# Refining a nanobody against Gp65

Gp65 is a protein from Burkholderiaceae, and the sequence here may be one domain of it. Its site combines strands and loops rich in small hydrophobic residues with a helix carrying a glutamate.

Target: MSEIACIELSSVPAPLVSCAARRVDGKSGDRVIAFNGCPVVGREVDGGEIEFSFPRTIEIRESLIDWMLYWGIPFRVMP

Starting nanobody: EVQLVESGGGVVQPGGSLRLSCAASGFSISDYWMHWVRQAPGKGPEWVSSIYGDYDFTLYADSVKGRFTISRDNSKNTLYLQMNSLRPEDTALYYCARTLGFPGGSLGDVSAFDYSSQGTLVTVSS

Predicted complex (target, then binder):
Amino acid sequence: MSEIACIELSSVPAPLVSCAARRVDGKSGDRVIAFNGCPVVGREVDGGEIEFSFPRTIEIRESLIDWMLYWGIPFRVMP
Amino acid sequence: EVQLVESGGGVVQPGGSLRLSCAASGFSISDYWMHWVRQAPGKGPEWVSSIYGDYDFTLYADSVKGRFTISRDNSKNTLYLQMNSLRPEDTALYYCARTLGFPGGSLGDVSAFDYSSQGTLVTVSS
Repeated sequence: MSEIACIELSSVPAPLVSCAARRVDGKSGDRVIAFNGCPVVGREVDGGEIEFSFPRTIEIRESLIDWMLYWGIPFRVMP
Repeated sequence: EVQLVESGGGVVQPGGSLRLSCAASGFSISDYWMHWVRQAPGKGPEWVSSIYGDYDFTLYADSVKGRFTISRDNSKNTLYLQMNSLRPEDTALYYCARTLGFPGGSLGDVSAFDYSSQGTLVTVSS
């Protein structure tokens, strides 16, 4: 069971949003988004939020947290 | 120890096809951003394609869209590049690379790659 980091898209600086790559995942149908420098692809959910599944690999988990802190993006962690 | 070992290069005529492989060890390719990069003789590195994790999240340089397909087989921990409709300008040393984060607009900056393979030569010549 993976923890989820959840952020508001409105909290992401505009340059990161404008340069982000977006896809619709063929298997799940999820709308997914990749931000520059972010190690994890996020899932766009209703209500203007983005969910990241927290990686089990410590290096990647730390990099995701560092990315959110560097850009000043508030996040909450959900089970 | 992290290793990336590529194979599949060779000489092919224009319009031909090749499939490159990149076998990874020491990490799971499903956890990282994986890339194909090429370097033509006397030129700087040029990003070709990227793939992330288990999503259908693939990216291609404009010069290869519609002709090249990046894929992976997680059970073999192996990255692939299917190259179709090859042109003489595709001649280059092709190597695979890993990054921790999505490199975005920095895809041509090879200093962002934390591990790279040594490369396999692809020559497209009549």

All structures and binding outcomes here come from computation, not measurement. Numbering is sequential along each chain, not by an antibody scheme. Every substitution is made in the incumbent, the best binder so far.

## Leucine 100 to tyrosine, glycine 104 to histidine

Problem: Do two added rings suit the binder's CDR3 loop?

Solution: Computed binding goes down. Tyr100 keeps leucine's contacts with target Glu59 and Ile60 but loses Ser63, while His104 only grazes the target. Binder Tyr32 also loses its hydrogen bond to Glu59.

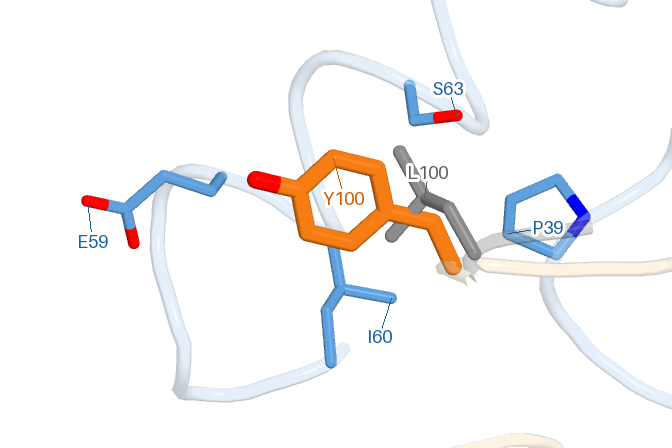
Leucine 100 to tyrosine near target Glu59 and Ile60, with the old side chain gray, the new orange and the target blue. Here and below, any dashes link polar atoms that lie close in one sampled model; a bond that most other predictions lack is treated as absent in the text.

## Tyrosine 52 to isoleucine, leucine 59 to lysine

Problem: What comes of these changes around CDR2?

Solution: This design is a poorer predicted binder, with no reliable pose. Losing Tyr52's packing against target Val40 and Val41 may matter, though the added charge could too.

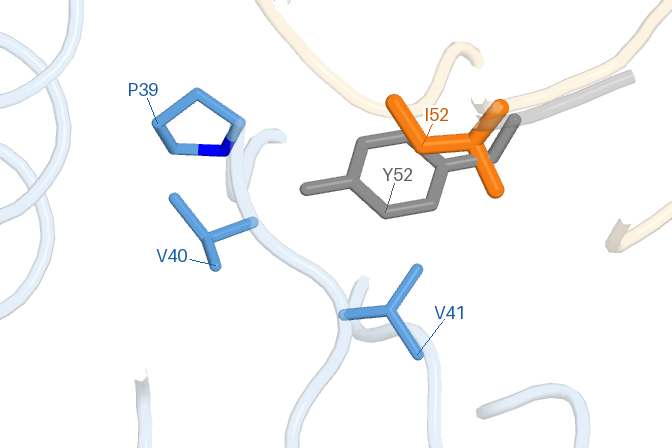
Tyrosine 52 to isoleucine beside target Val40 and Val41.

## Leucine 100 to phenylalanine

Problem: How does a ring at 100 fare alone?

Solution: It is predicted to be harmful. Like tyrosine, it contacts target Glu59 and Ile60 but not Ser63. This helix may accommodate aliphatic side chains better than flat rings.

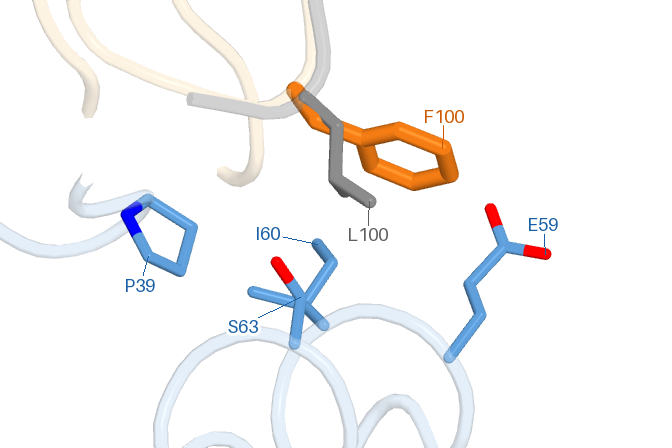
Leucine 100 to phenylalanine near target Glu59, Ile60 and Ser63.

## Aspartate 56 to asparagine, phenylalanine 57 to glutamine

Problem: Do two amides suit CDR2?

Solution: Computed binding goes down sharply, leaving the pose uncertain. Asn56 removes a like charge near target Asp25, but Phe57 lies across the target's strands, including Ala21, Val32, Ala34 and Val41. Glutamine probably covers that hydrophobic patch poorly.

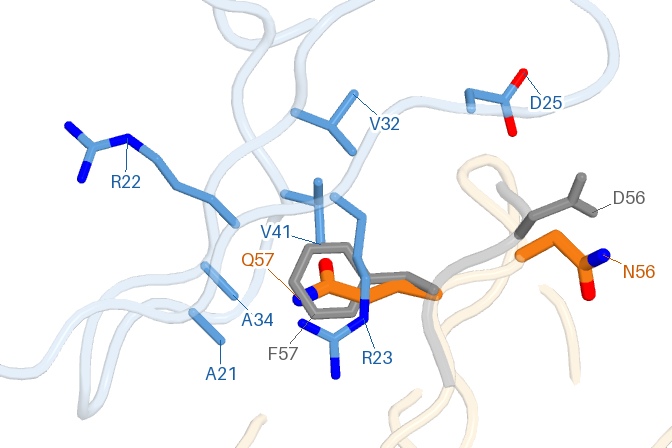
Aspartate 56 to asparagine and phenylalanine 57 to glutamine, overlaid on the earlier pose near target Asp25 and Val32.

## Aspartate 31 to tyrosine, phenylalanine 57 to glutamate

Problem: What if CDR1 gains a ring and CDR2 loses one?

Solution: The result is a far poorer predicted binder, without a dependable pose. Asp31's hydrogen bond to target Thr57 is at risk, and burying glutamate in Phe57's place is probably costly.

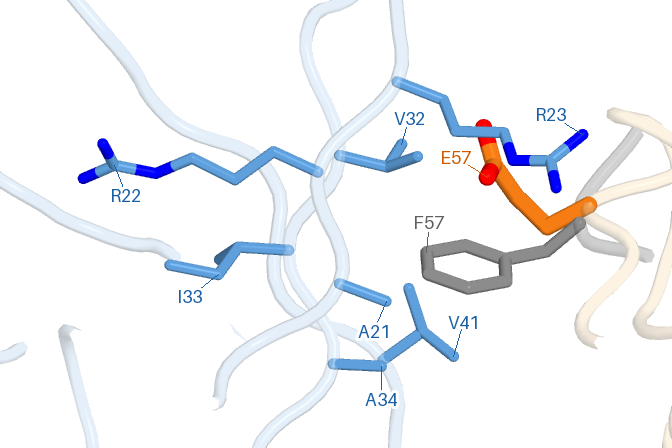
Phenylalanine 57 to glutamate near target Ala21, Val32 and Ala34.

## Tyrosine 32 to methionine, phenylalanine 57 to isoleucine

Problem: Can other hydrophobic side chains replace these aromatics?

Solution: The pair is predicted to be very harmful, and no convincing pose emerges. Methionine lacks the hydroxyl Tyr32 offers target Glu59, and isoleucine may cover less of the strands than Phe57.

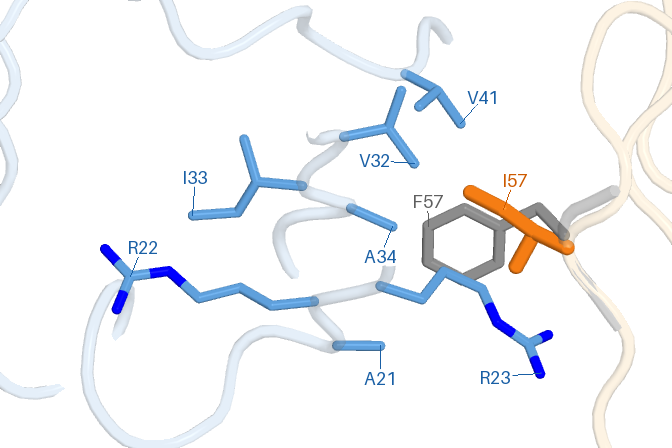
Phenylalanine 57 to isoleucine near target Val32, Ala34 and Val41.

## Leucine 100 to isoleucine, glycine 101 to isoleucine

Problem: What do adjacent isoleucines do in CDR3?

Solution: Computed binding goes up greatly, and this design becomes the incumbent. Ile101 packs against target Gly37, which glycine only brushes. Ile100 keeps target Glu59 and Ile60 but drops Ser63, so that contact looks dispensable. Binder Trp33 gains a hydrogen bond to target Pro39's backbone, and binder Arg98 a salt bridge with Glu59. The branched residues may stiffen the loop, though neither can take sole credit.

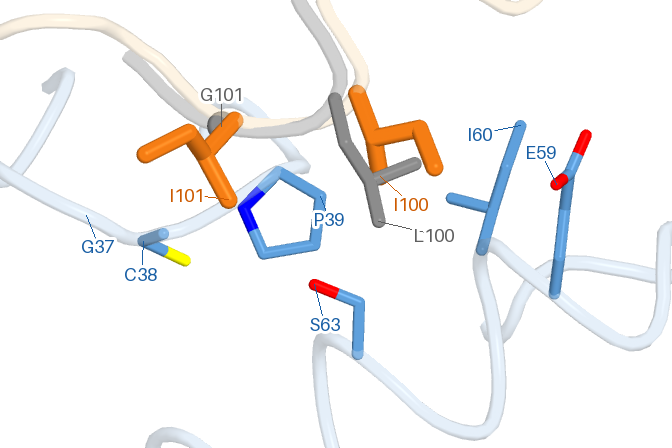
Leucine 100 to isoleucine and glycine 101 to isoleucine near target Gly37, Glu59 and Ile60.

## Proline 103 to leucine, valine 110 to glycine

Problem: Do positions further along CDR3 matter?

Solution: This better predicted binder is carried forward. Neither original residue contacts the target steadily. Leu103 merely skims target Asn36, and Gly110 makes no lasting contact. Binder Ile101 adds packing against target Cys38, but the contacts explain little.

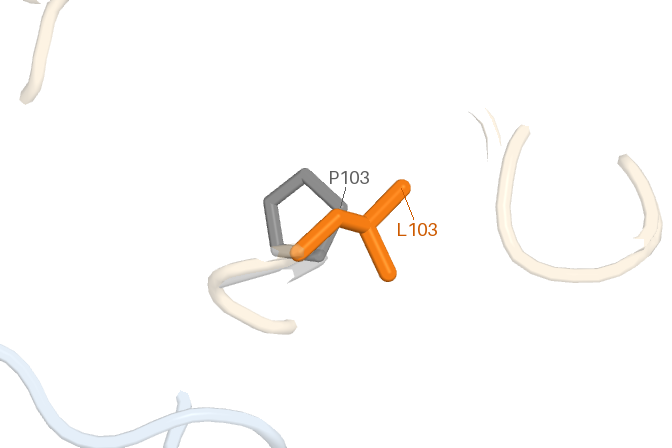
Proline 103 to leucine, with no target residue close enough to draw.

## Tyrosine 52 to lysine

Problem: How does a flexible, charged side chain fare here?

Solution: It is predicted to be helpful and joins the incumbent. Lys52 gives up target Val40, keeps Val41 and hydrogen-bonds to Pro39's backbone. Binder Asp54 gains a bond to Val41's backbone, while binder Asp56 loses its bond to target Asp25. Polar partners for this loop's backbone plausibly outweigh the losses.

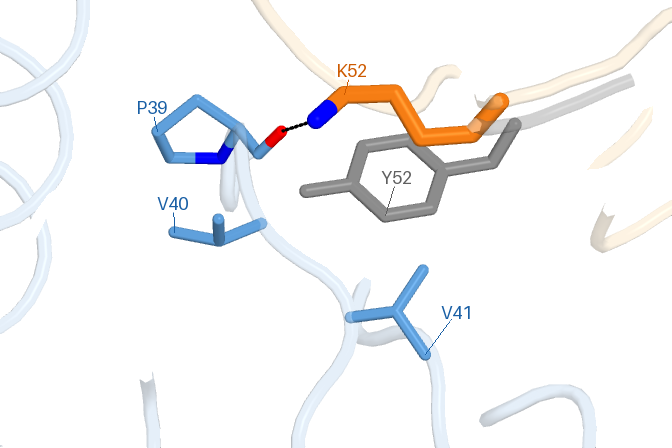
Tyrosine 52 to lysine beside target Pro39, Val40 and Val41.

## Phenylalanine 57 to tryptophan

Problem: What does a larger aromatic do?

Solution: Computed binding goes down. Trp57 touches the same target residues, but binder Trp33 loses target Ala34 and binder Lys52 loses target Val41. The bulk may displace these neighbors, despite new contact between binder Tyr55 and target Asp30.

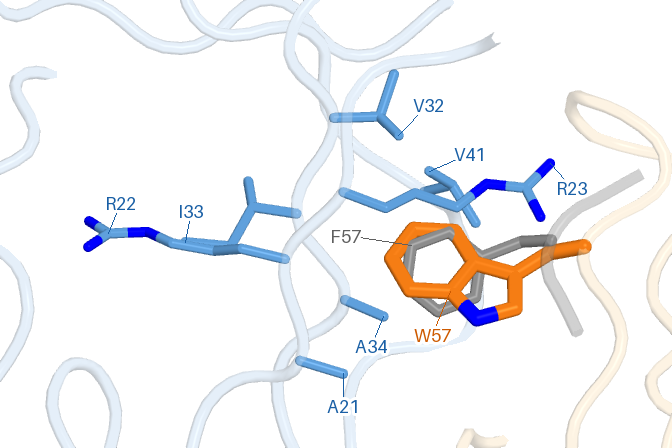
Phenylalanine 57 to tryptophan near target Val32, Ala34 and Val41.

## Isoleucine 101 to glutamine, phenylalanine 102 to histidine

Problem: Does a more polar CDR3 suit this site?

Solution: It makes a much poorer predicted binder, and the pose shifts. Phe102 rests against target Ala21, Ala34 and Phe35, pairing its backbone with those of Gly37 and Cys38. Both replacements merely graze target Pro39, suggesting a lost hydrophobic anchor.

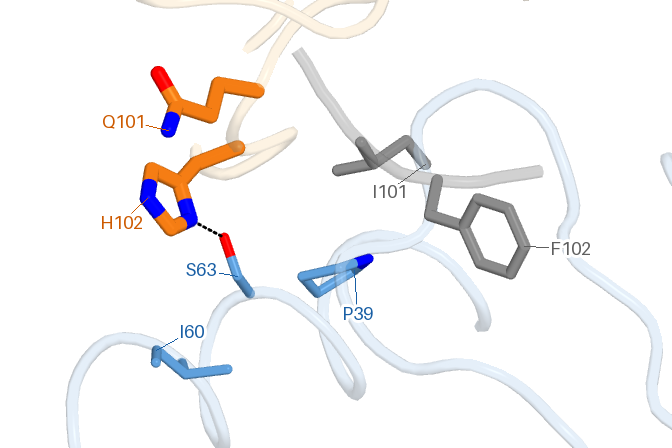
Isoleucine 101 to glutamine and phenylalanine 102 to histidine near target Pro39, with the old binder overlaid on the new pose.

## Threonine 58 to glutamate

Problem: What does a negative charge do here?

Solution: It is predicted to be harmless but brings no clear gain, so the incumbent stays. Both residues hydrogen-bond to target Arg23 through their own backbone, which probably explains the tolerance.

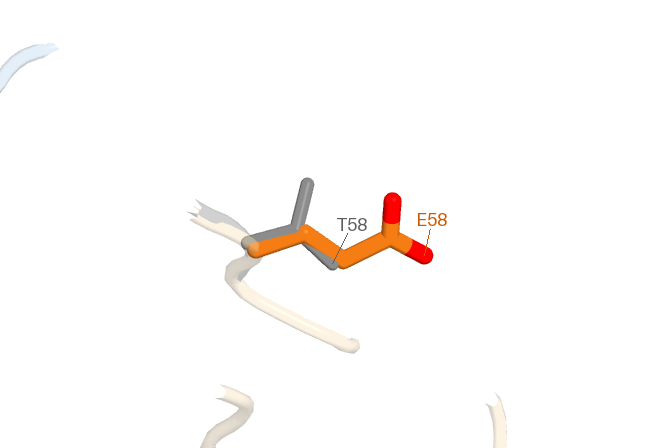
Threonine 58 to glutamate, with no target residue near enough to show.

## Leucine 59 to tyrosine, isoleucine 101 to leucine

Problem: How do an added ring and a moved branch fare?

Solution: Computed binding goes down. Tyr59 firms up a faint contact with target Ala21 and Leu101 adds target Pro39, but binder Phe57 loses target Arg22. The contacts give no clear cause.

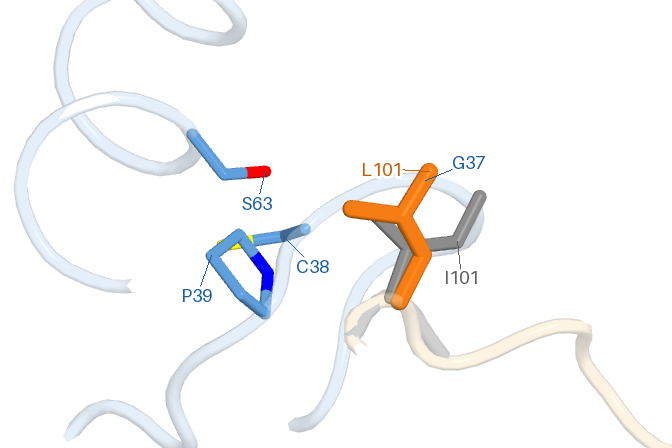
Isoleucine 101 to leucine near target Gly37 and Pro39.

## Lysine 52 to phenylalanine, isoleucine 101 to arginine

Problem: What if the positive charge moves to CDR3?

Solution: The move is predicted to be harmful. Arg101 adds hydrogen bonds to target Gly37 and Ser63, but the bonds from binder Lys52 and Asp54 to the target's backbone disappear, which may cost more.

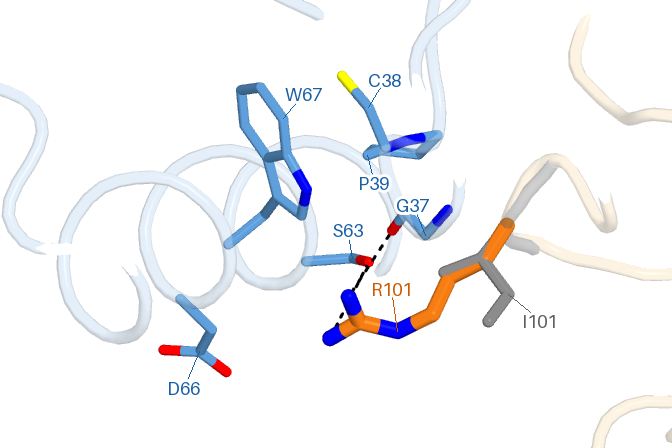
Isoleucine 101 to arginine near target Gly37 and Ser63.

## Tyrosine 32 to serine, tyrosine 55 to histidine

Problem: Can smaller polar residues replace these tyrosines?

Solution: Computed binding goes down steeply, with no trustworthy pose. Tyr32 engages target Glu59 and Ile60, while Tyr55 covers target Asp25, Val32 and Val41. Shrinking both probably loosens packing on helix and strands together.

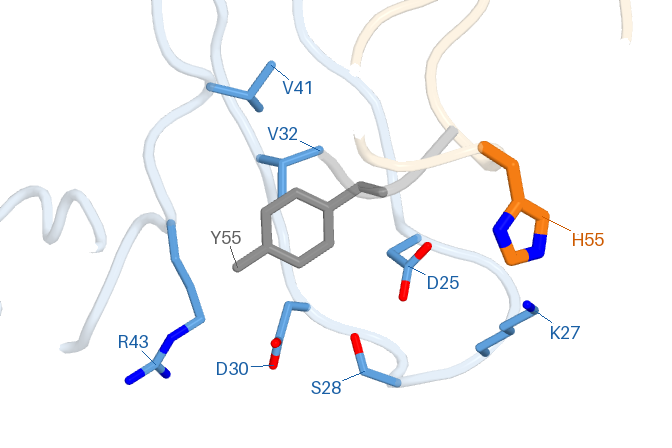
Tyrosine 55 to histidine, overlaid on the earlier pose near target Asp25, Val32 and Val41.

## Lysine 52 to phenylalanine, isoleucine 101 to glycine

Problem: How does Phe52 fare alongside the original glycine?

Solution: This is a far poorer predicted binder. The bonds from binder Lys52 and Asp54 vanish again, and Gly101 only brushes target Gly37. The drop exceeds that with Phe52 and Arg101, suggesting that a side chain at 101 matters.

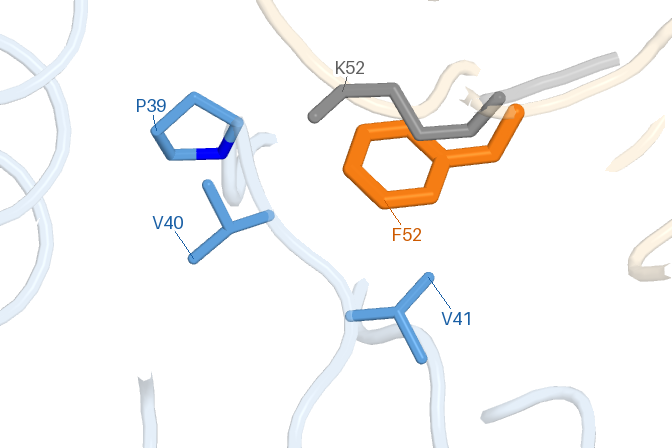
Lysine 52 to phenylalanine beside target Pro39, Val40 and Val41.

## What Gp65 wants from a binder

The best design, a far better predicted binder than the start, carries tyrosine 52 to lysine, leucine 100 to isoleucine, glycine 101 to isoleucine, proline 103 to leucine and valine 110 to glycine.

Final nanobody: EVQLVESGGGVVQPGGSLRLSCAASGFSISDYWMHWVRQAPGKGPEWVSSIKGDYDFTLYADSVKGRFTISRDNSKNTLYLQMNSLRPEDTALYYCARTIIFLGGSLGDGSAFDYSSQGTLVTVSS

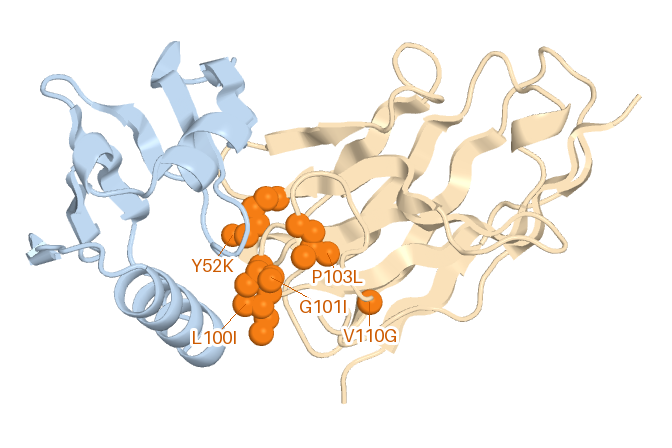
The final complex, with the target pale blue, the binder pale orange and the substituted side chains as orange spheres.

The predictions favor phenylalanines at binder positions 57 and 102 over the target's hydrophobic strands, flanked by binder Tyr32, Trp33 and Tyr55. They favor lysine at 52, bonding to the target loop's backbone, and isoleucines at 100 and 101, with binder Arg98 pairing with target Glu59. Binder position 58 tolerates glutamate.

They disfavor rings at 100, tryptophan or nonaromatic residues at 57, a polar pair at 101 and 102, and shrinking Tyr32 and Tyr55 together. Much of this rests on paired substitutions, so the firmest predicted preferences are lysine over tyrosine at 52, phenylalanine over tryptophan at 57 and leucine over phenylalanine at 100.